Designing a nanobody against a PadR family regulator

The target is a PadR family transcriptional regulator from Nitrospirota: MNRMRHGQGQCKRRLGGSLELMESCILLTLKKQPGHGYELAKSLDTYGIGKRGLGPLYTILNKMEERGLIKSQWDTNSKNGPARRIYEITEDGLAYLELLVGILQETLKTVSSVIDGFNSNGENGS

The starting nanobody, numbered sequentially along its chain: QVQLQESGGGLVQAGGSLRLSCAASGSDTSGGIMGWYRQAPGKQREFVAISYGDLTTYAGSVKGRFTISRDNAKNTVYLQMNSLEPEDTAVYYCNVILDDQEYWGQGTQVTVSA

In silico complex, binder last:
Amino acid sequence: MNRMRHGQGQCKRRLGGSLELMESCILLTLKKQPGHGYELAKSLDTYGIGKRGLGPLYTILNKMEERGLIKSQWDTNSKNGPARRIYEITEDGLAYLELLVGILQETLKTVSSVIDGFNSNGENGS
Amino acid sequence: QVQLQESGGGLVQAGGSLRLSCAASGSDTSGGIMGWYRQAPGKQREFVAISYGDLTTYAGSVKGRFTISRDNAKNTVYLQMNSLEPEDTAVYYCNVILDDQEYWGQGTQVTVSA
Repeated sequence: MNRMRHGQGQCKRRLGGSLELMESCILLTLKKQPGHGYELAKSLDTYGIGKRGLGPLYTILNKMEERGLIKSQWDTNSKNGPARRIYEITEDGLAYLELLVGILQETLKTVSSVIDGFNSNGENGS
Repeated sequence: QVQLQESGGGLVQAGGSLRLSCAASGSDTSGGIMGWYRQAPGKQREFVAISYGDLTTYAGSVKGRFTISRDNAKNTVYLQMNSLEPEDTAVYYCNVILDDQEYWGQGTQVTVSA
């Protein structure tokens, strides 16, 4: 009982948090091509993470850059709007992404187990 | 509320070895992402080695020379650094990501002399 709380509340402690999911989406998007912050925000919507419940995207980007997972430079292209940062993934970011995918795979197993438990326990005729 | 304390840094000749330790307190970190980053003067902080459960990853520059390990009973992560080179000279920081919170240690200096 108490061990479950410390070592194994376990399903939830083994799950990647929303930060790991958001970082994975950012790195996957940048693995395909460099992009601006607004393009990254649109990509998060594609993964179903959207603006709802997300932390500040630019705070996450700054922290990822501090860790050397991404890098940025000012895009001074001739658009009449203000200069915007363009982000790209680094070699270290690619290595980190592989770890994050491993975390997501374990999260998927745990989520699937819960869903299967609900469906098999009470499900009739599906 | 997680506090991190690094130790094991120092001065070593090229080709030598050091073992860094990072003791965590305040919470059980066994379910978190734990790892090591380093920062040389005038450079950006860079990833060194990261561990989550049985999963590990290393920066290309240290792969094969450095090994990350964890002792969950002691709430501690280690970095065994072998075949050290002058380019490994940096402040090494312990990092923990737990429950969507990121924690950093104060850093420990590693200096590798030619």

All structures and binding outcomes here are computed predictions, not experimental measurements.

Problem 1. Binder G53, in CDR2, makes no lasting contact with the target. What does G53F do?

Solution. The variant is predicted to bind worse, so the starting design remains the running best. It cannot be placed reliably on the target, which leaves no contacts to explain the result.

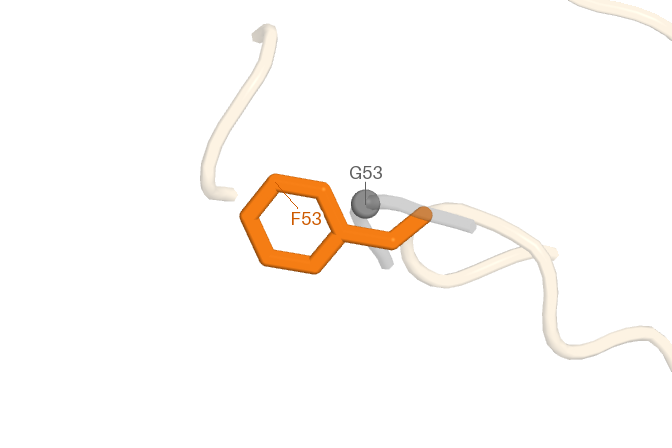
G53F, with no target residue near enough to draw; close-ups show the old side chain in gray, the new in orange and target residues in blue. Each close-up shows one of several predicted models, with close polar atoms joined by dashes; the text goes by what most predictions agree on, which may be fewer bonds.

Problem 2. Binder Y52, in CDR2, hydrogen-bonds to the backbone of target R14 and rests on I103. Binder I97, in CDR3, grazes target L19, E20, R67 and Y96. How does Y52F/I97N fare?

Solution. It underperforms in silico and is dropped. No dependable binding arrangement emerges, and neither change can be blamed alone.

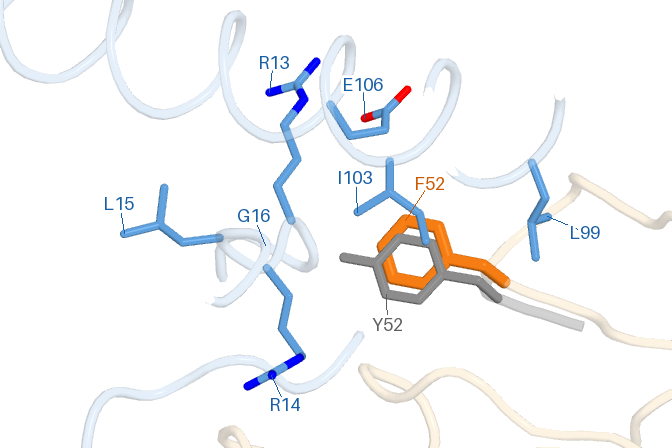
Y52F, with target residues including R14 and I103.

Problem 3. Binder Y52 still contacts target R14 and I103. What follows from Y52W?

Solution. This design is predicted to bind better and becomes the running best. W52 gives up the backbone hydrogen bond but lies against target R14, I103 and E106. Its broader ring probably covers enough surface to repay that loss.

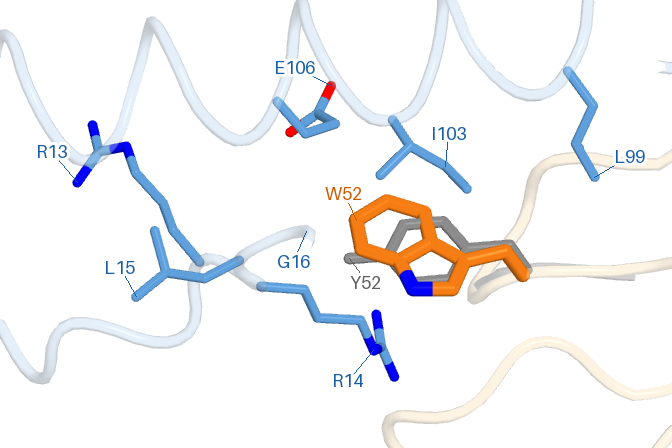
Y52W, with target residues including R14, I103 and E106.

Problem 4. Binder G53 now brushes target R14, while binder I97 remains loosely against target L19, E20, R67 and Y96. What does G53F/I97R do?

Solution. The pair outperforms the running best in silico, and both changes carry forward. F53 lies along target K12, R13 and R14. R97 meets target L19 and forms salt bridges with E20 and E23, which plausibly outweigh repulsion from nearby R67. Binder D54 gains a salt bridge to target R14, and binder F47 reaches target R67 and L69, although binder D100 and W104 lose contacts. Neither change earns sole credit, but the contrast with trial 1 suggests that F53 either depends on its companions or is offset by them.

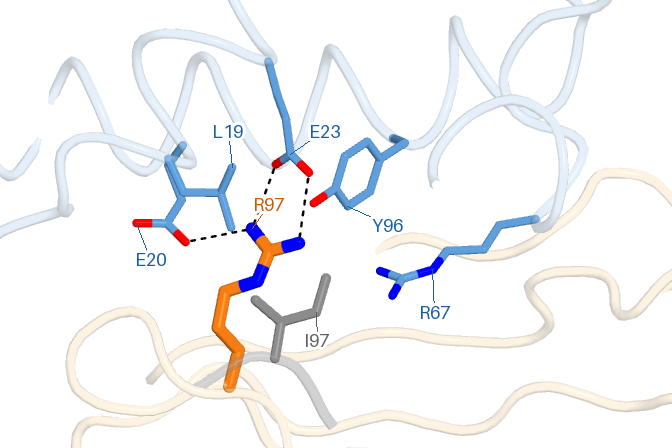
I97R, with target L19, E20, E23, R67 and Y96.

Problem 5. In CDR2, binder F53 covers target K12 through R14, and binder L55 sits on target G102. How does F53L/L55I compare?

Solution. It is predicted to bind far worse and is discarded. L53 reaches only target K12, while I55 touches target L99 and G102. Despite some new CDR1 contacts, binder W52 and D54 both lose their hold on target R14. A disturbed fit along this loop may be responsible, though the two changes cannot be separated.

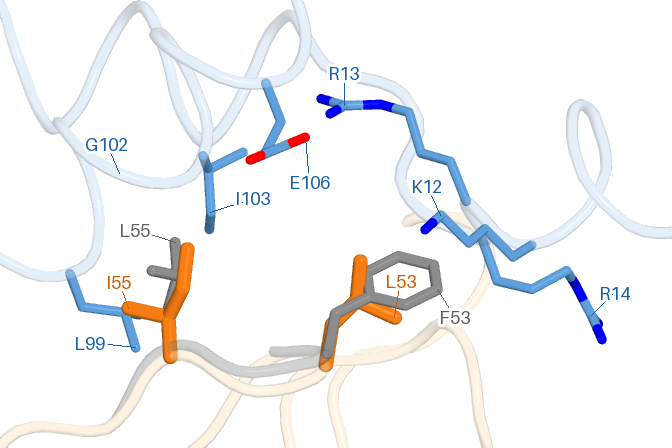
F53L/L55I, with target residues including K12, R14, L99 and G102.

Problem 6. With binder L55 again on target G102, what happens with L55G alone?

Solution. The design underperforms by a wide margin in silico, so L55 stays. G55 has no persistent target contact, and among other shifts binder W52 moves off target R14 and onto G102. Leucine probably fills the space that glycine's missing side chain leaves on the target helix, steadying CDR2.

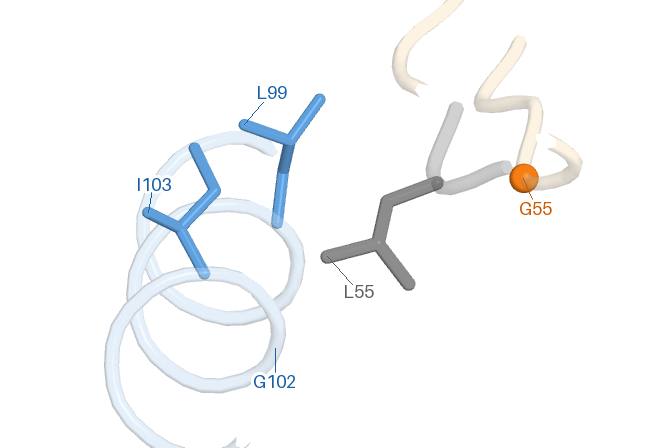
L55G, with target L99, G102 and I103.

Problem 7. Binder E102, in CDR3, forms a salt bridge with target R67. What is the effect of E102S?

Solution. Predicted binding is about the same, and E102 is retained. Serine makes no stable target contact, but binder Y37 gains a hydrogen bond to target R67, which may compensate for the bridge.

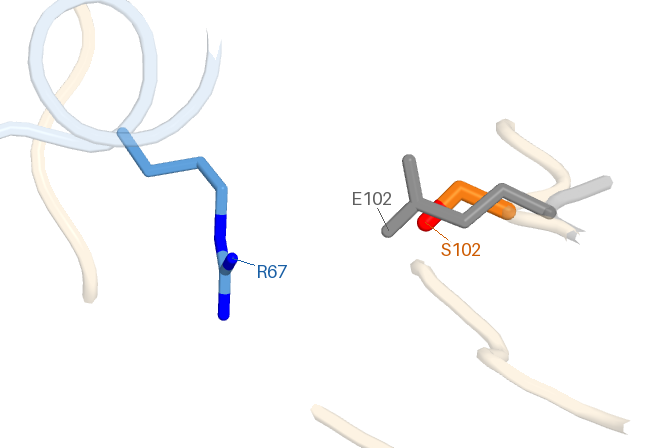
E102S, with target R67.

Problem 8. Binder T57, in CDR2, hydrogen-bonds to the backbone of target A95 and leans on A95 and L99. How does T57A fare?

Solution. It draws level in silico and is not adopted. Alanine keeps only the contact with target L99, suggesting that the hydrogen bond adds little, perhaps because it merely replaces one to water.

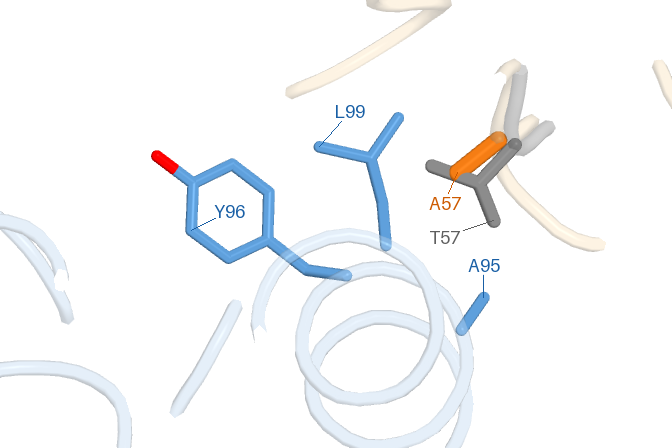
T57A, with target A95, Y96 and L99.

Problem 9. Binder S30, in CDR1, just reaches target K12. What does S30D do?

Solution. Modelled binding hardly moves, so S30 remains. D30 rests against target K12 without forming a salt bridge. Opposite charges may gain little from proximity alone on this loop.

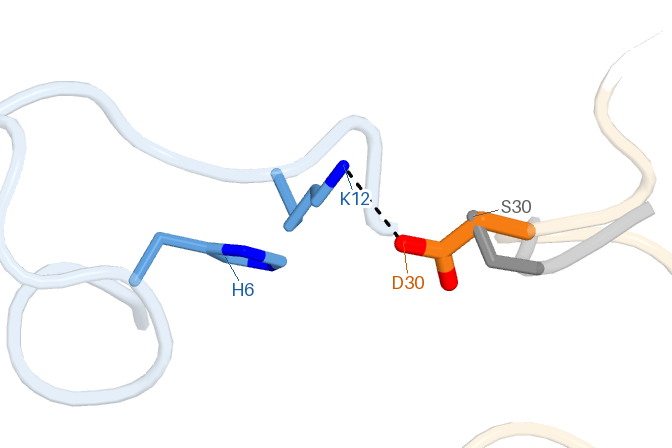
S30D, with target H6 and K12.

Problem 10. Binder D100, in CDR3, hydrogen-bonds to target S18 and lies near the similarly charged E20. What follows from D100Y?

Solution. The variant is predicted to bind worse and is set aside. Y100 lies against target G17 and S18, removing both the charge conflict and the hydrogen bond. A small polar partner seems to suit S18 better than a bulky ring does.

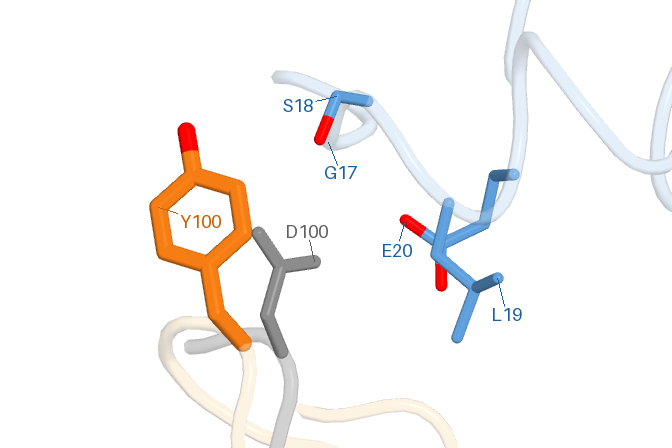
D100Y, with target G17, S18, L19 and E20.

Problem 11. Binder R97 touches target L19 and pairs with E20 and E23, close to the positive R67. How does R97P compare?

Solution. It underperforms severely in silico, and R97 stays. The model finds no trustworthy placement for the variant. Proline cannot form the salt bridges and may also distort the base of CDR3, so charge need not be the whole explanation.

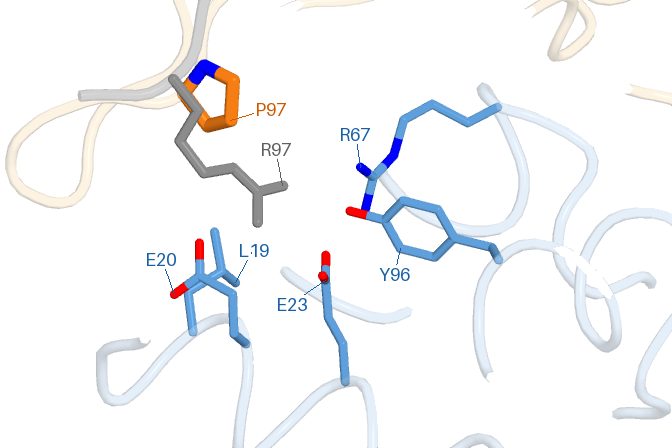
R97P, with target L19, E20, E23, R67 and Y96.

Problem 12. Binder I33, in CDR1, nestles against target E20 and I103. What happens with I33S?

Solution. This design is predicted to bind far worse and is dropped. S33 has no sustained target contact, although binder R97 and D100 pick up hydrogen bonds. Serine is probably too short and polar to replace a hydrophobic side chain that spans two target helices.

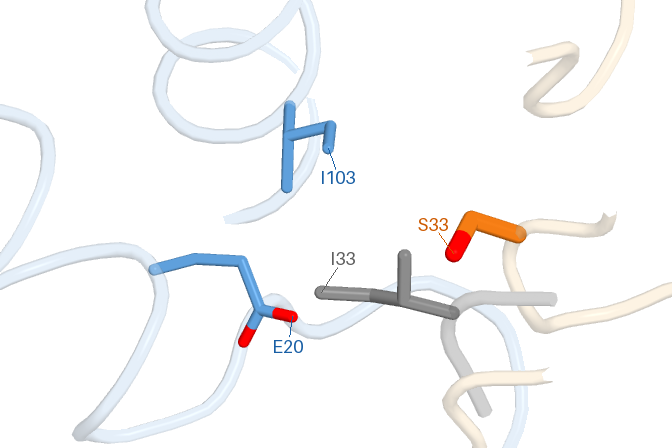
I33S, with target E20 and I103.

Problem 13. Binder A59, in CDR2, lightly touches target D92. What does A59R do?

Solution. It outperforms in silico and becomes the running best. R59 lies against target D92 and forms a salt bridge with it, while binder F47 and G60 lose backbone hydrogen bonds. A positive charge likely suits this spot because target D92 also sits near the binder's acidic E46.

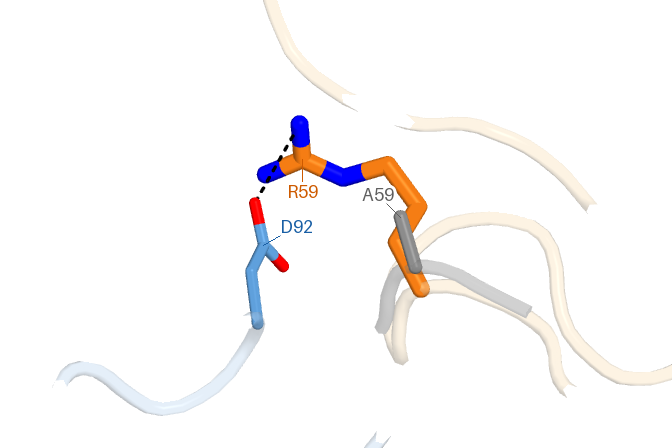
A59R, with target D92.

Problem 14. Binder S30 still only skims target K12. How does S30M fare?

Solution. The prediction is essentially unchanged, and serine is kept. M30 settles against target K12, as aspartate did. Two such different side chains giving the same result suggests that this contact matters little.

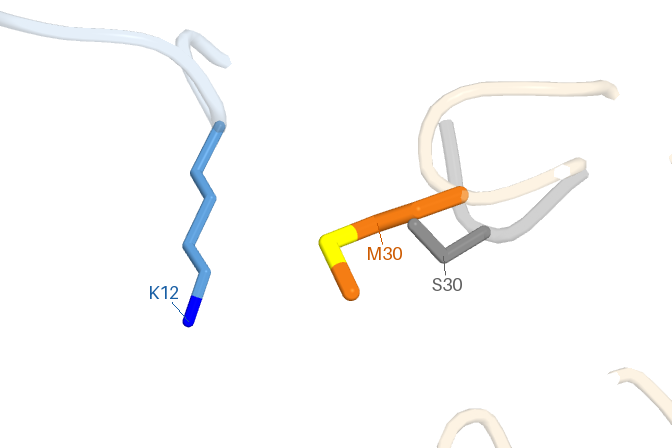
S30M, with target K12.

Problem 15. Binder Y58, in CDR2, makes glancing contact with target A95. What is the effect of Y58F?

Solution. The two designs are comparable in silico, so Y58 remains. F58 touches target A95 just as faintly, and the hydroxyl appears to contribute little.

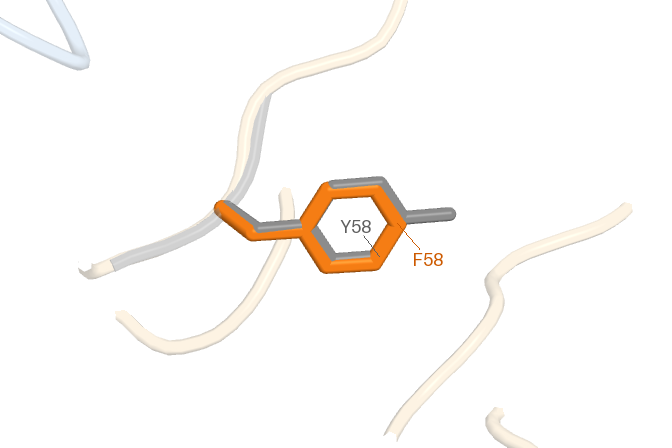
Y58F, with no target residue close enough to be drawn.

Problem 16. Binder D54, in CDR2, has a salt bridge to target R14. What follows from D54N?

Solution. Binding is predicted to be similar, and D54 stays. N54 hydrogen-bonds to target R14, so a neutral polar partner apparently serves about as well as a charged one.

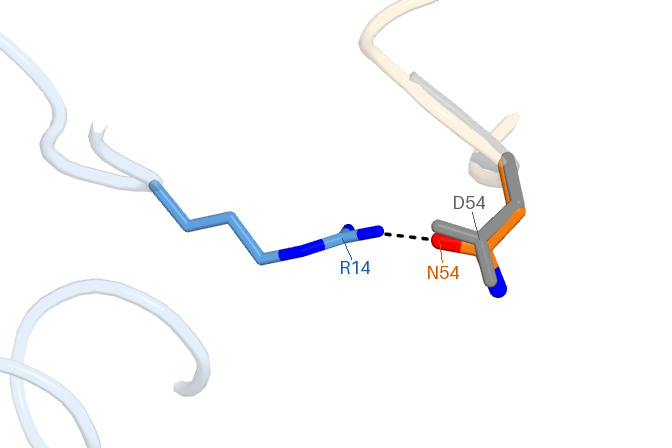
D54N, with target R14.

Problem 17. Binder F53 lies along target K12, R13 and R14, with binder L55 over target G102. How does F53W/L55Q compare?

Solution. The pair underperforms in silico and is not kept. W53 only grazes those three loop residues, Q55 still meets target G102, and binder Q44 loses its contact with target E66. The larger ring may fit poorly, or glutamine may be too polar; this trial cannot tell which.

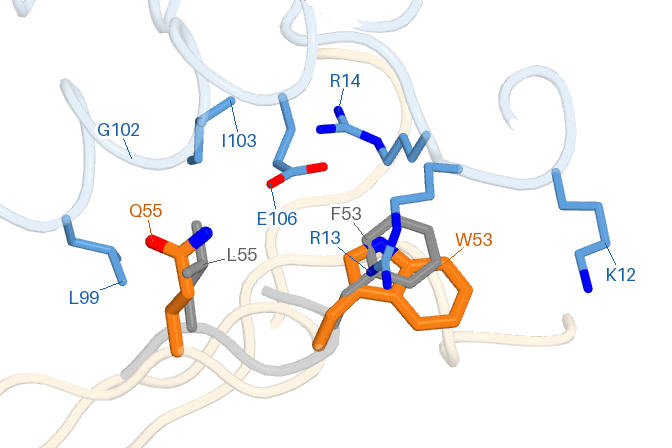
F53W/L55Q, with target residues including K12, R13, R14 and G102.

Problem 18. Binder L55 rests on target G102, and binder R59 forms its salt bridge with target D92. What does L55H/R59Y do?

Solution. It is predicted to bind far worse, leaving the running best in place. H55 touches target G102 and E106 and hydrogen-bonds to the latter, while Y59 contacts target D92 without a salt bridge. Binder D54 also comes near the like-charged target E106. That repulsion, the lost bridge and the lost leucine could each contribute.

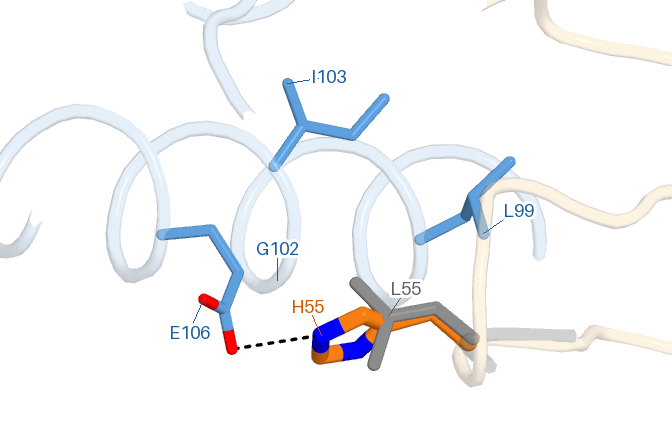
L55H, with target L99, G102, I103 and E106.

The best design overall carries Y52W/G53F/A59R/I97R. Its interface is modelled with confidence, and it is predicted to bind far better than the start: QVQLQESGGGLVQAGGSLRLSCAASGSDTSGGIMGWYRQAPGKQREFVAISWFDLTTYRGSVKGRFTISRDNAKNTVYLQMNSLEPEDTAVYYCNVRLDDQEYWGQGTQVTVSA

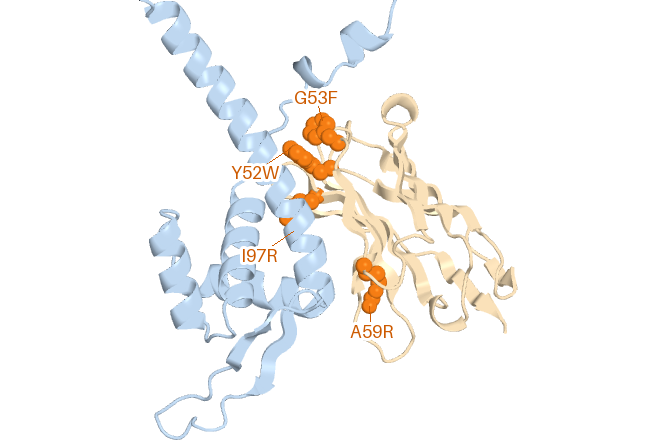
The final complex, with the target pale blue, the binder pale orange and side chains that differ from the start as orange spheres.

Against this target, the predictions favor hydrophobic packing supported by well-placed positive charges. Binder I33 and L55 cover target I103 and G102, W52 links that helix to the loop around target R14, and F53 extends along the loop, though phenylalanine was never shown to help alone. Binder F47 and I50, which were not varied, cover the stretch from target D92 to L99. Arginine is favored at binder 59, facing target D92, and at binder 97, facing target E20 and E23.

The predictions disfavor shrinking binder 33 or 55 to serine or glycine respectively, proline at 97 and tyrosine at 100. Every design that replaces L55 underperforms in silico, although most carry a second change. Binder positions 30, 54, 57, 58 and 102 tolerate the changes tried, without a predicted gain.